# Designing a minibinder against a molybdenum ABC transporter protein

Our target was the molybdenum ABC transporter ATP-binding protein from Thalassospira, or possibly one domain of it.

Target sequence: MLAGIPFLPKDAIDDLLDRLANHVVAKGLRVAGYVQKRRADRDCGTLVYVRNLGTGHEMPITKNRGSLARGCKLDGDALATLSEQLEGDLDHTPDILIIGRFGRSEADGRGLRDVISKAMDLGIPVLVGVRDEYDAAWQDFHGGYAQTLPFDEDSIIIWWQEQVRERATQEA

Starting binder: LDGLTLEELLERMRRLLRRQQELLRQRRAGGDAAVLKAQARKTQYEFVMADLAYRRKAEPTPEVIRLVKEDPEAYREVMR

The two are predicted to dock like this:
Amino acid sequence: MLAGIPFLPKDAIDDLLDRLANHVVAKGLRVAGYVQKRRADRDCGTLVYVRNLGTGHEMPITKNRGSLARGCKLDGDALATLSEQLEGDLDHTPDILIIGRFGRSEADGRGLRDVISKAMDLGIPVLVGVRDEYDAAWQDFHGGYAQTLPFDEDSIIIWWQEQVRERATQEA
Amino acid sequence: LDGLTLEELLERMRRLLRRQQELLRQRRAGGDAAVLKAQARKTQYEFVMADLAYRRKAEPTPEVIRLVKEDPEAYREVMR
């Protein structure tokens, strides 16, 4: 039920995850989770947003560093808000949770780890994009429960189809 | 894995595909399904990490992934 896609900085992981989300919705099924979007920003170079895959709502997850420094940094309040939103979304029993990144916050024991754990407790399939430099922390987090998928659309769709078949053969 | 050449990484991936095929053969012959599934997942992890190392060194498309797609049975086992 849990899978990770390790990816390189050059890989368009958000596009891959978005295509899977669209595939799931096209089958009449429900998606929870998020992908990241990047936008040029005059003040900090690159502003990072998340798009909630269930609602379409977007919010920034980076902010200015304050009056004495320039550049963007990760917005901890925005991440907490995202975590609360996704935990609430799981209560509506989506068919899949897609987590755009297991990255620095998650490796440090924060971020969206609790959202992933809640989905696993609920028996909801979870797919996670894993930045390659955080693979060791990702392995520690799941303790051997996660399947590893390559950065490849056909592989991800095959994995998803298997989750659907496995759930269909289990009695509720 | 970053210390391996592209040729060494390709050979590692080919070896891992052969191991996956052997694990499938053992399951069909009645081997312990839980043990063989765990070994197949470890082999899949090693394959994906070798592919990642290959793609870190090479430009964008790993040939081994394409070769796996040309054999759907082996491909399903790697992705299982």
């Amino acid at each position: 039920m849990l899978a990770g896609i390790p990816f390189l900085p050059k890989d368009a992981i958000d596009d891959l995850l978005d295509r899977l989300a669209n595939h799931v919705v096209a089958k009449g099924l429900r998606v929870a989770g998020y992908v990241q979007k990047r936008r040029a920003d005059r003040d900090c170079g690159t502003l990072v947003y998340v798009r909630n895959l269930g609602t379409g709502h977007e919010m920034p997850i980076t902010k200015n560093r304050g009056s004495l420094a320039r550049g963007c940094k990760l917005d901890g309040d925005a991440l907490a808000t995202l975590s609360e939103q996704l935990e609430g979304d799981l209560d509506h029993t989506p068919d899949i949770l897609i987590i755009g990144r297991f990255g620095r916050s998650e490796a440090d024991g924060r971020g969206l780890r609790d959202v992933i754990s809640k989905a696993m407790d609920l028996g909801i399939p979870v797919l996670v994009g894993v930045r390659d430099e955080y693979d060791a922390a990702w392995q520690d987090f799941h303790g051997g429960y996660a399947q590893t998928l390559p950065f490849d659309e056909d592989s991800i769709i095959i994995w998803w189809q298997e989750q659907v078949r496995e759930r269909a053969t289990q009695e509720a | 894995l970053d210390g391996l050449t592209l040729e060494e990484l390709l050979e590692r991936m080919r070896r891992l595909l052969r191991r996956q095929q052997e694990l499938l053969r053992q399951r069909r012959a009645g081997g312990d399904a839980a043990v063989l599934k765990a070994q197949a997942r470890k082999t899949q992890y090693e394959f994906v990490m070798a592919d990642l190392a290959y793609r870190r060194k090479a430009e964008p498309t790993p040939e081994v992934i394409r070769l796996v797609k040309e054999d759907p049975e082996a491909y399903r086992e790697v992705m299982r």

Every structure and binding outcome here was computed rather than measured.

## The binder's second helix

Consider first Q44N with Y45R. Relative to the start, predicted affinity fell sharply. The binder's Q44 had hydrogen-bonded to target Q147 and the T148 backbone, and its Y45 to target D135. The variant could not be placed reliably, and neither mutation could be blamed alone.

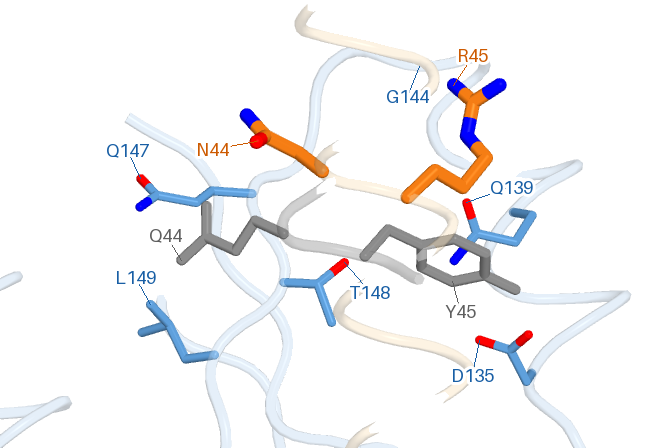
Q44N and Y45R on the earlier pose near target D135, Q147 and T148, with old side chains gray, new ones orange and target residues blue. The close-ups each come from a single predicted structure, whose polar contacts are dashed; some don't hold up in repeat predictions, and the text doesn't count them.

If I had to sum up the prediction for L52I with R55F, it would be "much worse". L52 had rested against target P6, F7 and L8, while R55 formed a salt bridge with target D11. No dependable pose emerged, perhaps because phenylalanine removed that charge and isoleucine reshaped the packing.

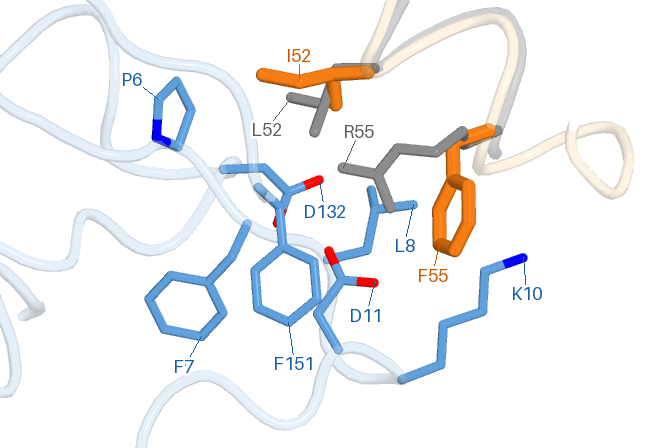
L52I and R55F on the earlier pose, near target P6, F7, L8 and D11.

The model said R41M strengthened the interface. Arginine had donated a hydrogen bond to the backbone of target Y145, whereas methionine only grazed target G144 through Q147, so the contacts did not explain the gain. This became the best design so far, and M41 was carried forward.

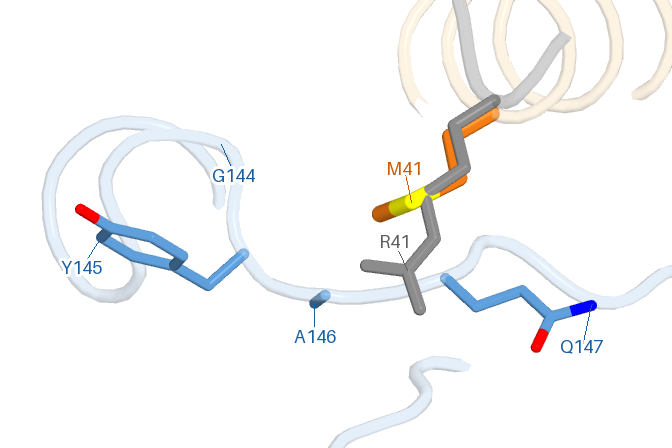
R41M beside target G144 through Q147.

When V48W and R56F were introduced, expected binding weakened greatly. V48 had nestled among target P6, T148, L149 and P150, and R56 had paired with target D132. The model found no convincing arrangement. Tryptophan may have been too bulky, and phenylalanine could not supply the salt bridge.

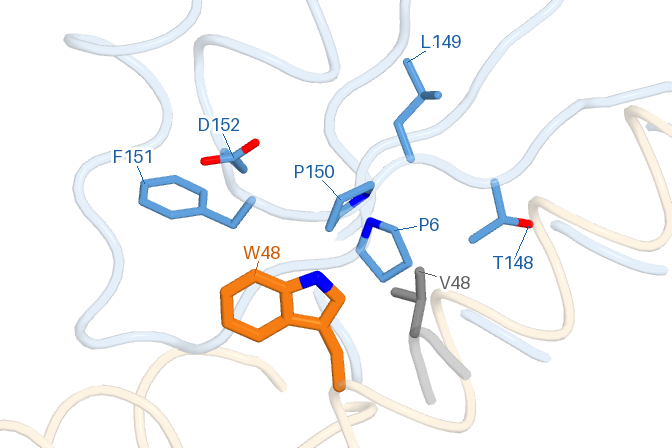
V48W on the earlier pose, among target P6, T148, L149 and P150.

Take Y45L with R55Y. Against the best design so far, computed affinity was much lower, and the binder's placement was uncertain. Leucine lacked the hydroxyl that had reached target D135, and tyrosine lacked the charge that had matched target D11. Either loss could have mattered.

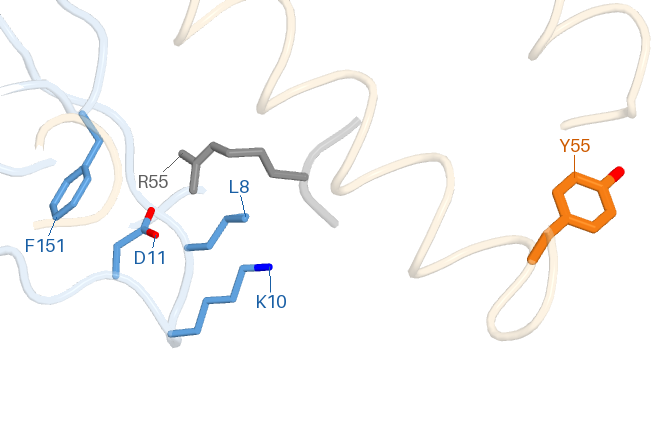
R55Y on the earlier pose, near target L8, K10 and D11.

For M41R, Y45I and L52F together, the predicted verdict was "far worse". This variant undid the helpful methionine, removed the hydrogen-bond partner of target D135 and enlarged the side chain facing target P6, F7 and L8. Without a trustworthy pose, the cause stayed unclear.

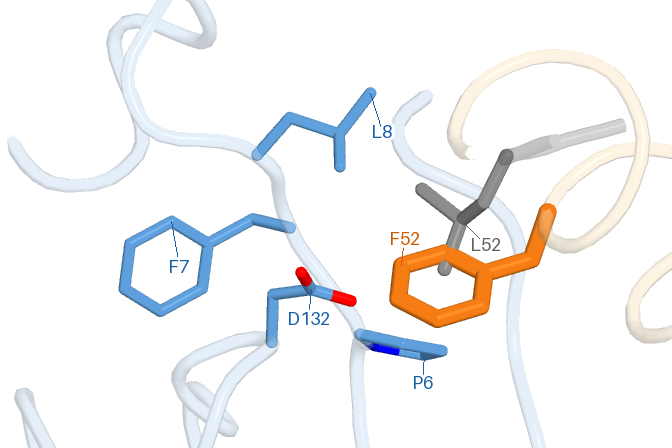
L52F beside target P6, F7, L8 and D132.

According to the model, Y45Q with R56K weakened the interface. K56 preserved the contacts with target L8 and D132. Q45 still hydrogen-bonded to target D135 but no longer packed against it. The missing ring may have contributed, and new packing of binder M41 and M79 against target Q147 did not make up the difference.

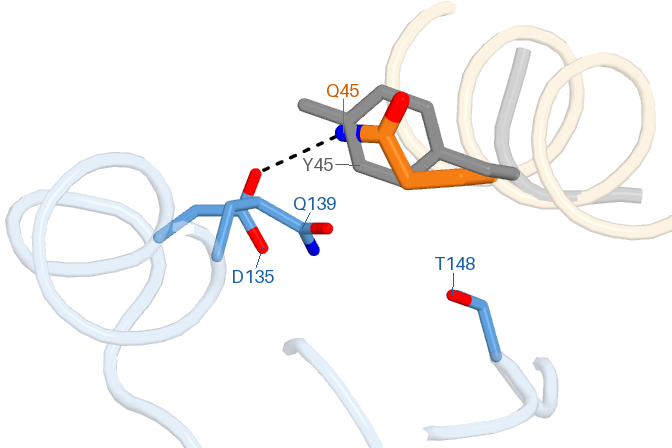
Y45Q beside target D135, Q139 and T148.

## The second helix and the loop beyond it

With R55P, R56Y and E59Q introduced, predicted binding dropped steeply. The original residues had formed salt bridges with target D11, D132 and K10, respectively, with E59 reaching from the loop. Losing those charges, and putting proline in a helix, plausibly explained why no pose was credible.

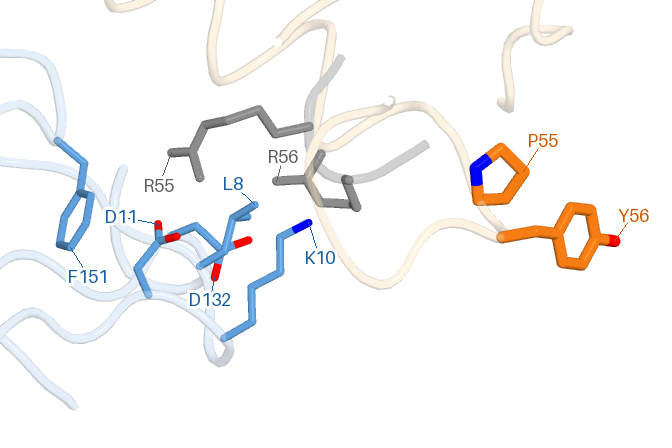
R55P and R56Y on the earlier pose, near target L8, K10, D11 and D132.

Now consider M41K, R55L and E59D. Modelled affinity was greatly lowered, and the docking was unresolved. Leucine could not replace the pairing of R55 with target D11, although losing M41 or shortening the acid facing target K10 may also have hurt.

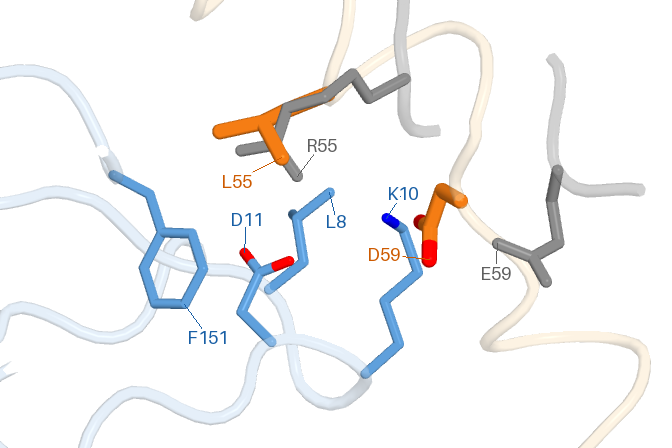
R55L and E59D beside target L8, K10 and D11.

I would sum up the prediction for R56P alone as "much worse". Arginine had lain against target L8 and bridged to D132, and the variant had no reliable placement. Proline removed the charge and probably disturbed the end of the helix too.

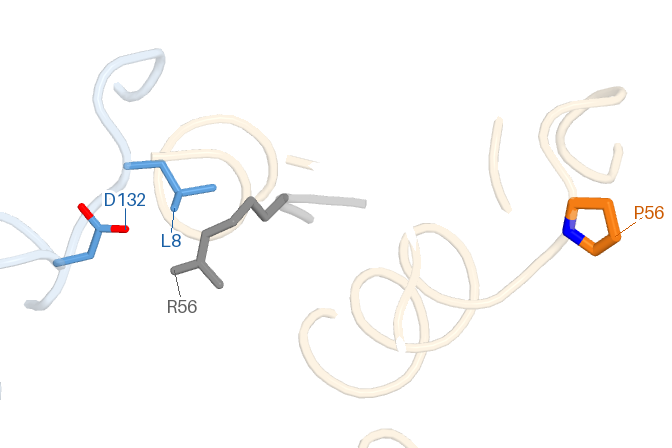
R56P on the earlier pose, near target L8 and D132.

The model said M41R, Y45R and L52P severely weakened the interface, leaving its geometry in doubt. Proline was a natural suspect, since it could have bent the helix where leucine had covered target P6, F7 and L8, but its effect was not isolated.

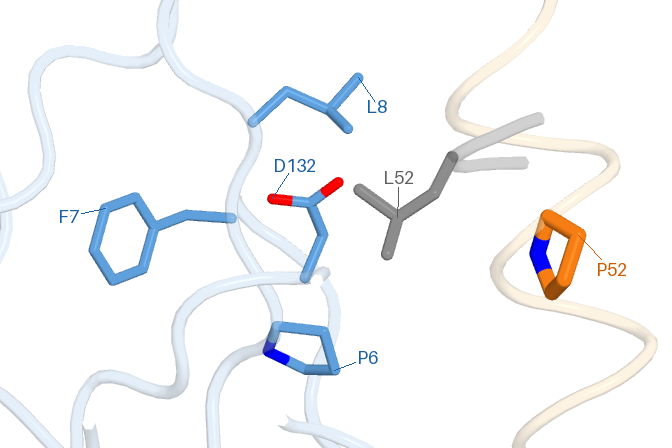
L52P beside target P6, F7 and L8.

When L52E went in by itself, expected binding weakened dramatically, and no clear pose remained. Leucine had matched the hydrophobic patch at target P6, F7 and L8. Glutamate would probably have been costly to bury there, especially near the target's acidic D132.

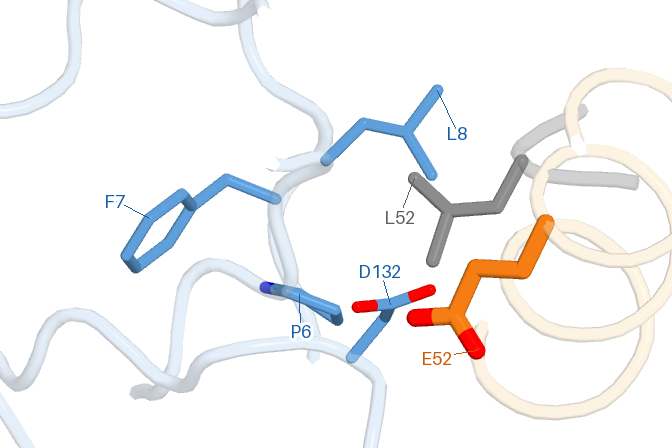
L52E on the earlier pose, near target P6, F7, L8 and D132.

Next, take Q44N with L52W. Predicted affinity was far lower. N44 hydrogen-bonded to the backbone of target T148, where Q44 had bonded to target Q147. W52 kept the hydrophobic patch and reached target D132, and binder P72 gained packing against target P150. However, binder Y45 and M49 both stopped packing against target D135, suggesting that the fit had shifted.

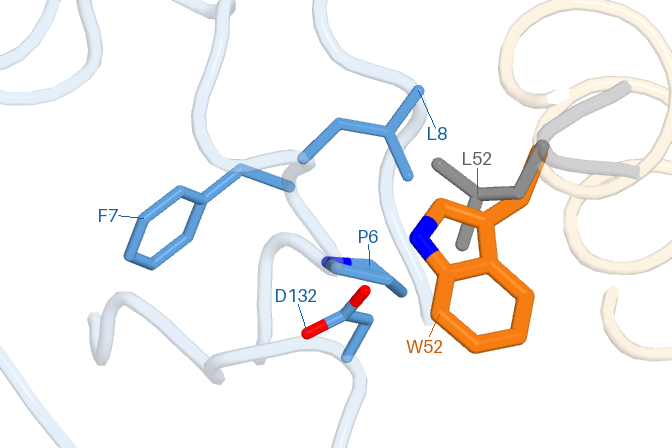
L52W beside target P6, F7, L8 and D132.

In a word, the prediction for M41D with E59D was "worse". D59 retained the salt bridge to target K10, while D41 brushed only Q147 of the target loop that methionine had skimmed. That pointed tentatively to position 41, although the shorter acid at 59 could have contributed.

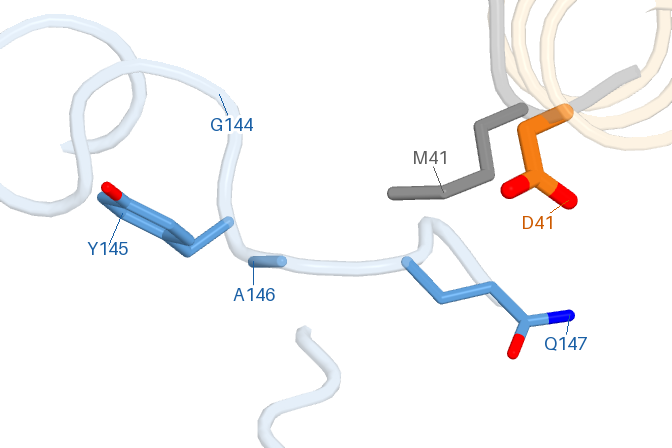
M41D beside target G144 through Q147.

## Across the second and third helices

The model said Y45R with E73R strengthened the interface. R45 turned the hydrogen bond with target D135 into a salt bridge and still lay against target Q139 and T148. Position 73, on the third helix, had no persistent target contact before or after, but binder V68 and P72 gained packing against target D152 and S155, respectively.

Y45R had also appeared in two poorly ranked variants, so I would not credit the salt bridge alone. Added positive charge may have suited this acidic surface. Both mutations joined M41 in the best design so far.

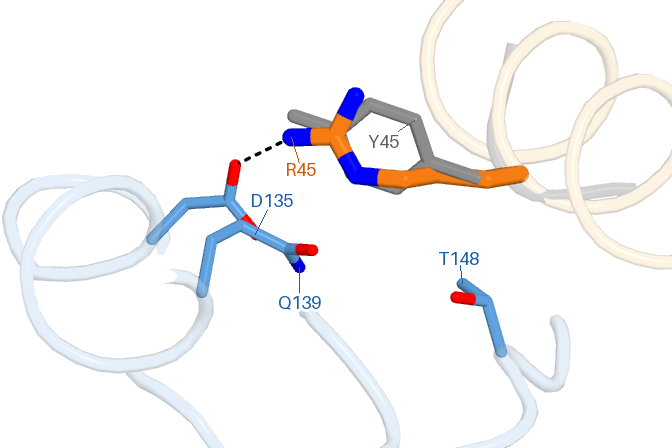
Y45R beside target D135, Q139 and T148.

When P72F was introduced into that design, predicted binding weakened greatly. Proline had touched target P150 and S155. Phenylalanine met target P6, T148 and P150 instead, with the binder in a different pose. Apparently, the earlier arrangement did not accommodate the ring in this sequence.

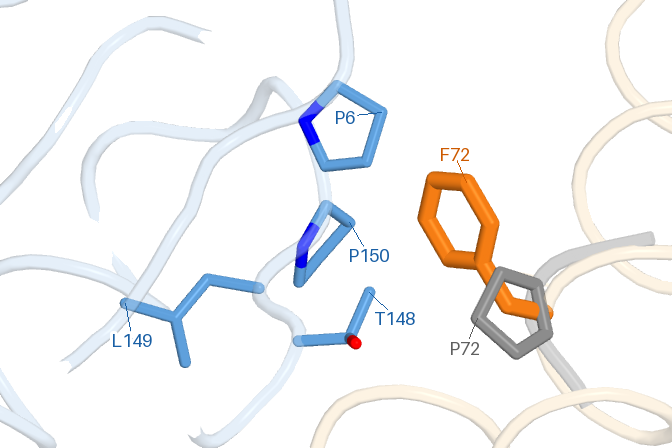
P72F near target P6, T148 and P150, with the old binder laid onto the new pose.

Consider M41N with M49N. Computed affinity fell a long way. M41 had lightly touched target G144 through Q147, and M49 target P6 and D135, but neither asparagine held a lasting contact. Binder R45 also lost its bridge to target D135 and its packing against Q139, while binder R76 came close to the like charge of target R165. The methionines may have supported the fit more than their light contacts suggested.

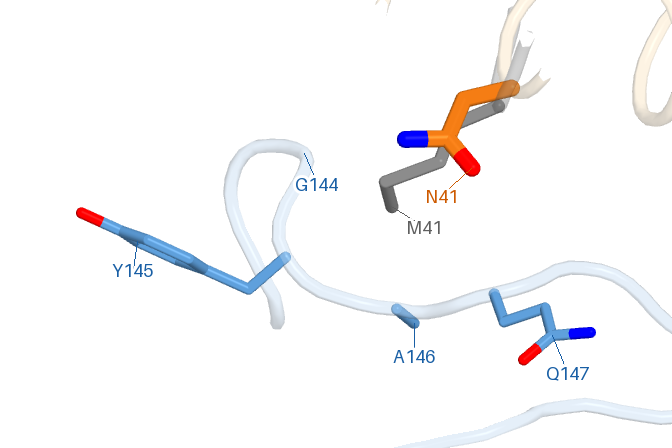
M41N beside target G144 through Q147.

My word for the prediction on R45Y, P72F and R76V would be "better". Y45 again hydrogen-bonded to target D135 and packed against it. F72 kept proline's contacts with target P150 and S155 and added L149, I158 and W159. V76 gave up a salt bridge with target E162 but still leaned on I158 and E162. Elsewhere, binder Q44, K69 and R80 gained packing against target T148, D152 and E162, respectively, while binder V68 left target D152.

Remember that P72F alone had fared badly. The smaller valine may have made room for the ring, or tyrosine may have steadied the pose, but no variant separated these possibilities. All three mutations were kept.

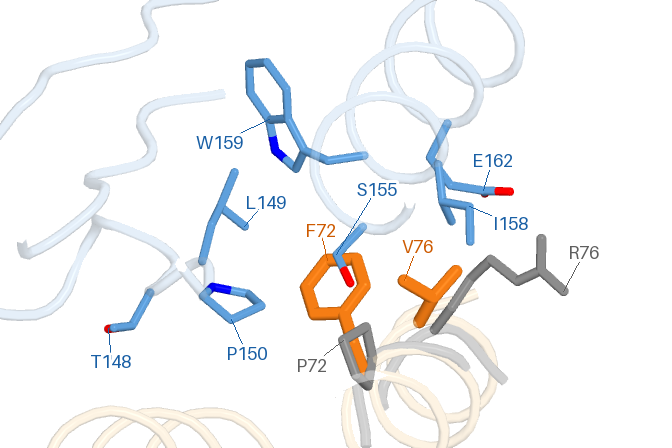
P72F and R76V near target L149, P150, S155, I158, W159 and E162.

## What this target wants from a binder

That last variant was the best overall, with a confidently modelled interface and predicted binding far better than the start. It carried R41M, P72F, E73R and R76V.

Final binder: LDGLTLEELLERMRRLLRRQQELLRQRRAGGDAAVLKAQAMKTQYEFVMADLAYRRKAEPTPEVIRLVKEDFRAYVEVMR

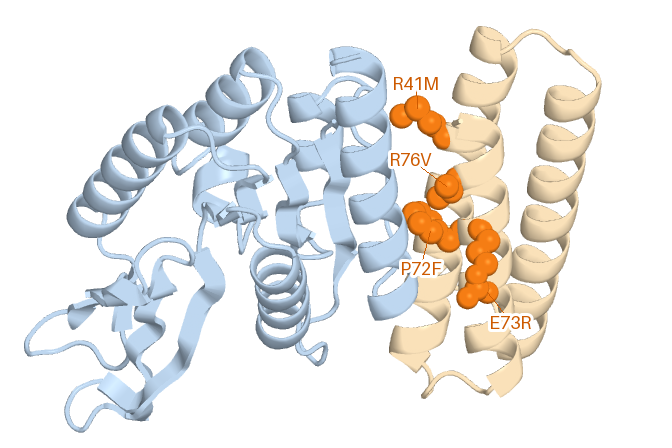
The whole final complex, with the target pale blue, the binder pale orange and side chains that differ from the start as orange spheres.

On the binder's second helix, the predictions favored moderately sized hydrophobic residues: V48 against target P6 and P150, and L52 against target P6, F7 and L8. Around them, Q44 hydrogen-bonded to the backbone of target T148, and Y45 to target D135, although arginine served at 45 in one combination. Methionine was preferred at 41 and retained at 49.

The favored designs also matched charges, with binder R55, R56 and E59 facing target D11, D132 and K10. In the best, the third helix paired K69 with target D152 and D154 and set an aromatic F72 against target L149, P150, I158 and W159. That ring was favored only in the company of Y45 and the small, hydrophobic V76.

The predictions argued against an acid at 52 and proline at 56. More tentatively, because these mutations came in groups, they disfavored bulky rings at 48 or 52, uncharged replacements at 55 or 56, and short polar side chains at 41, 44 or 49.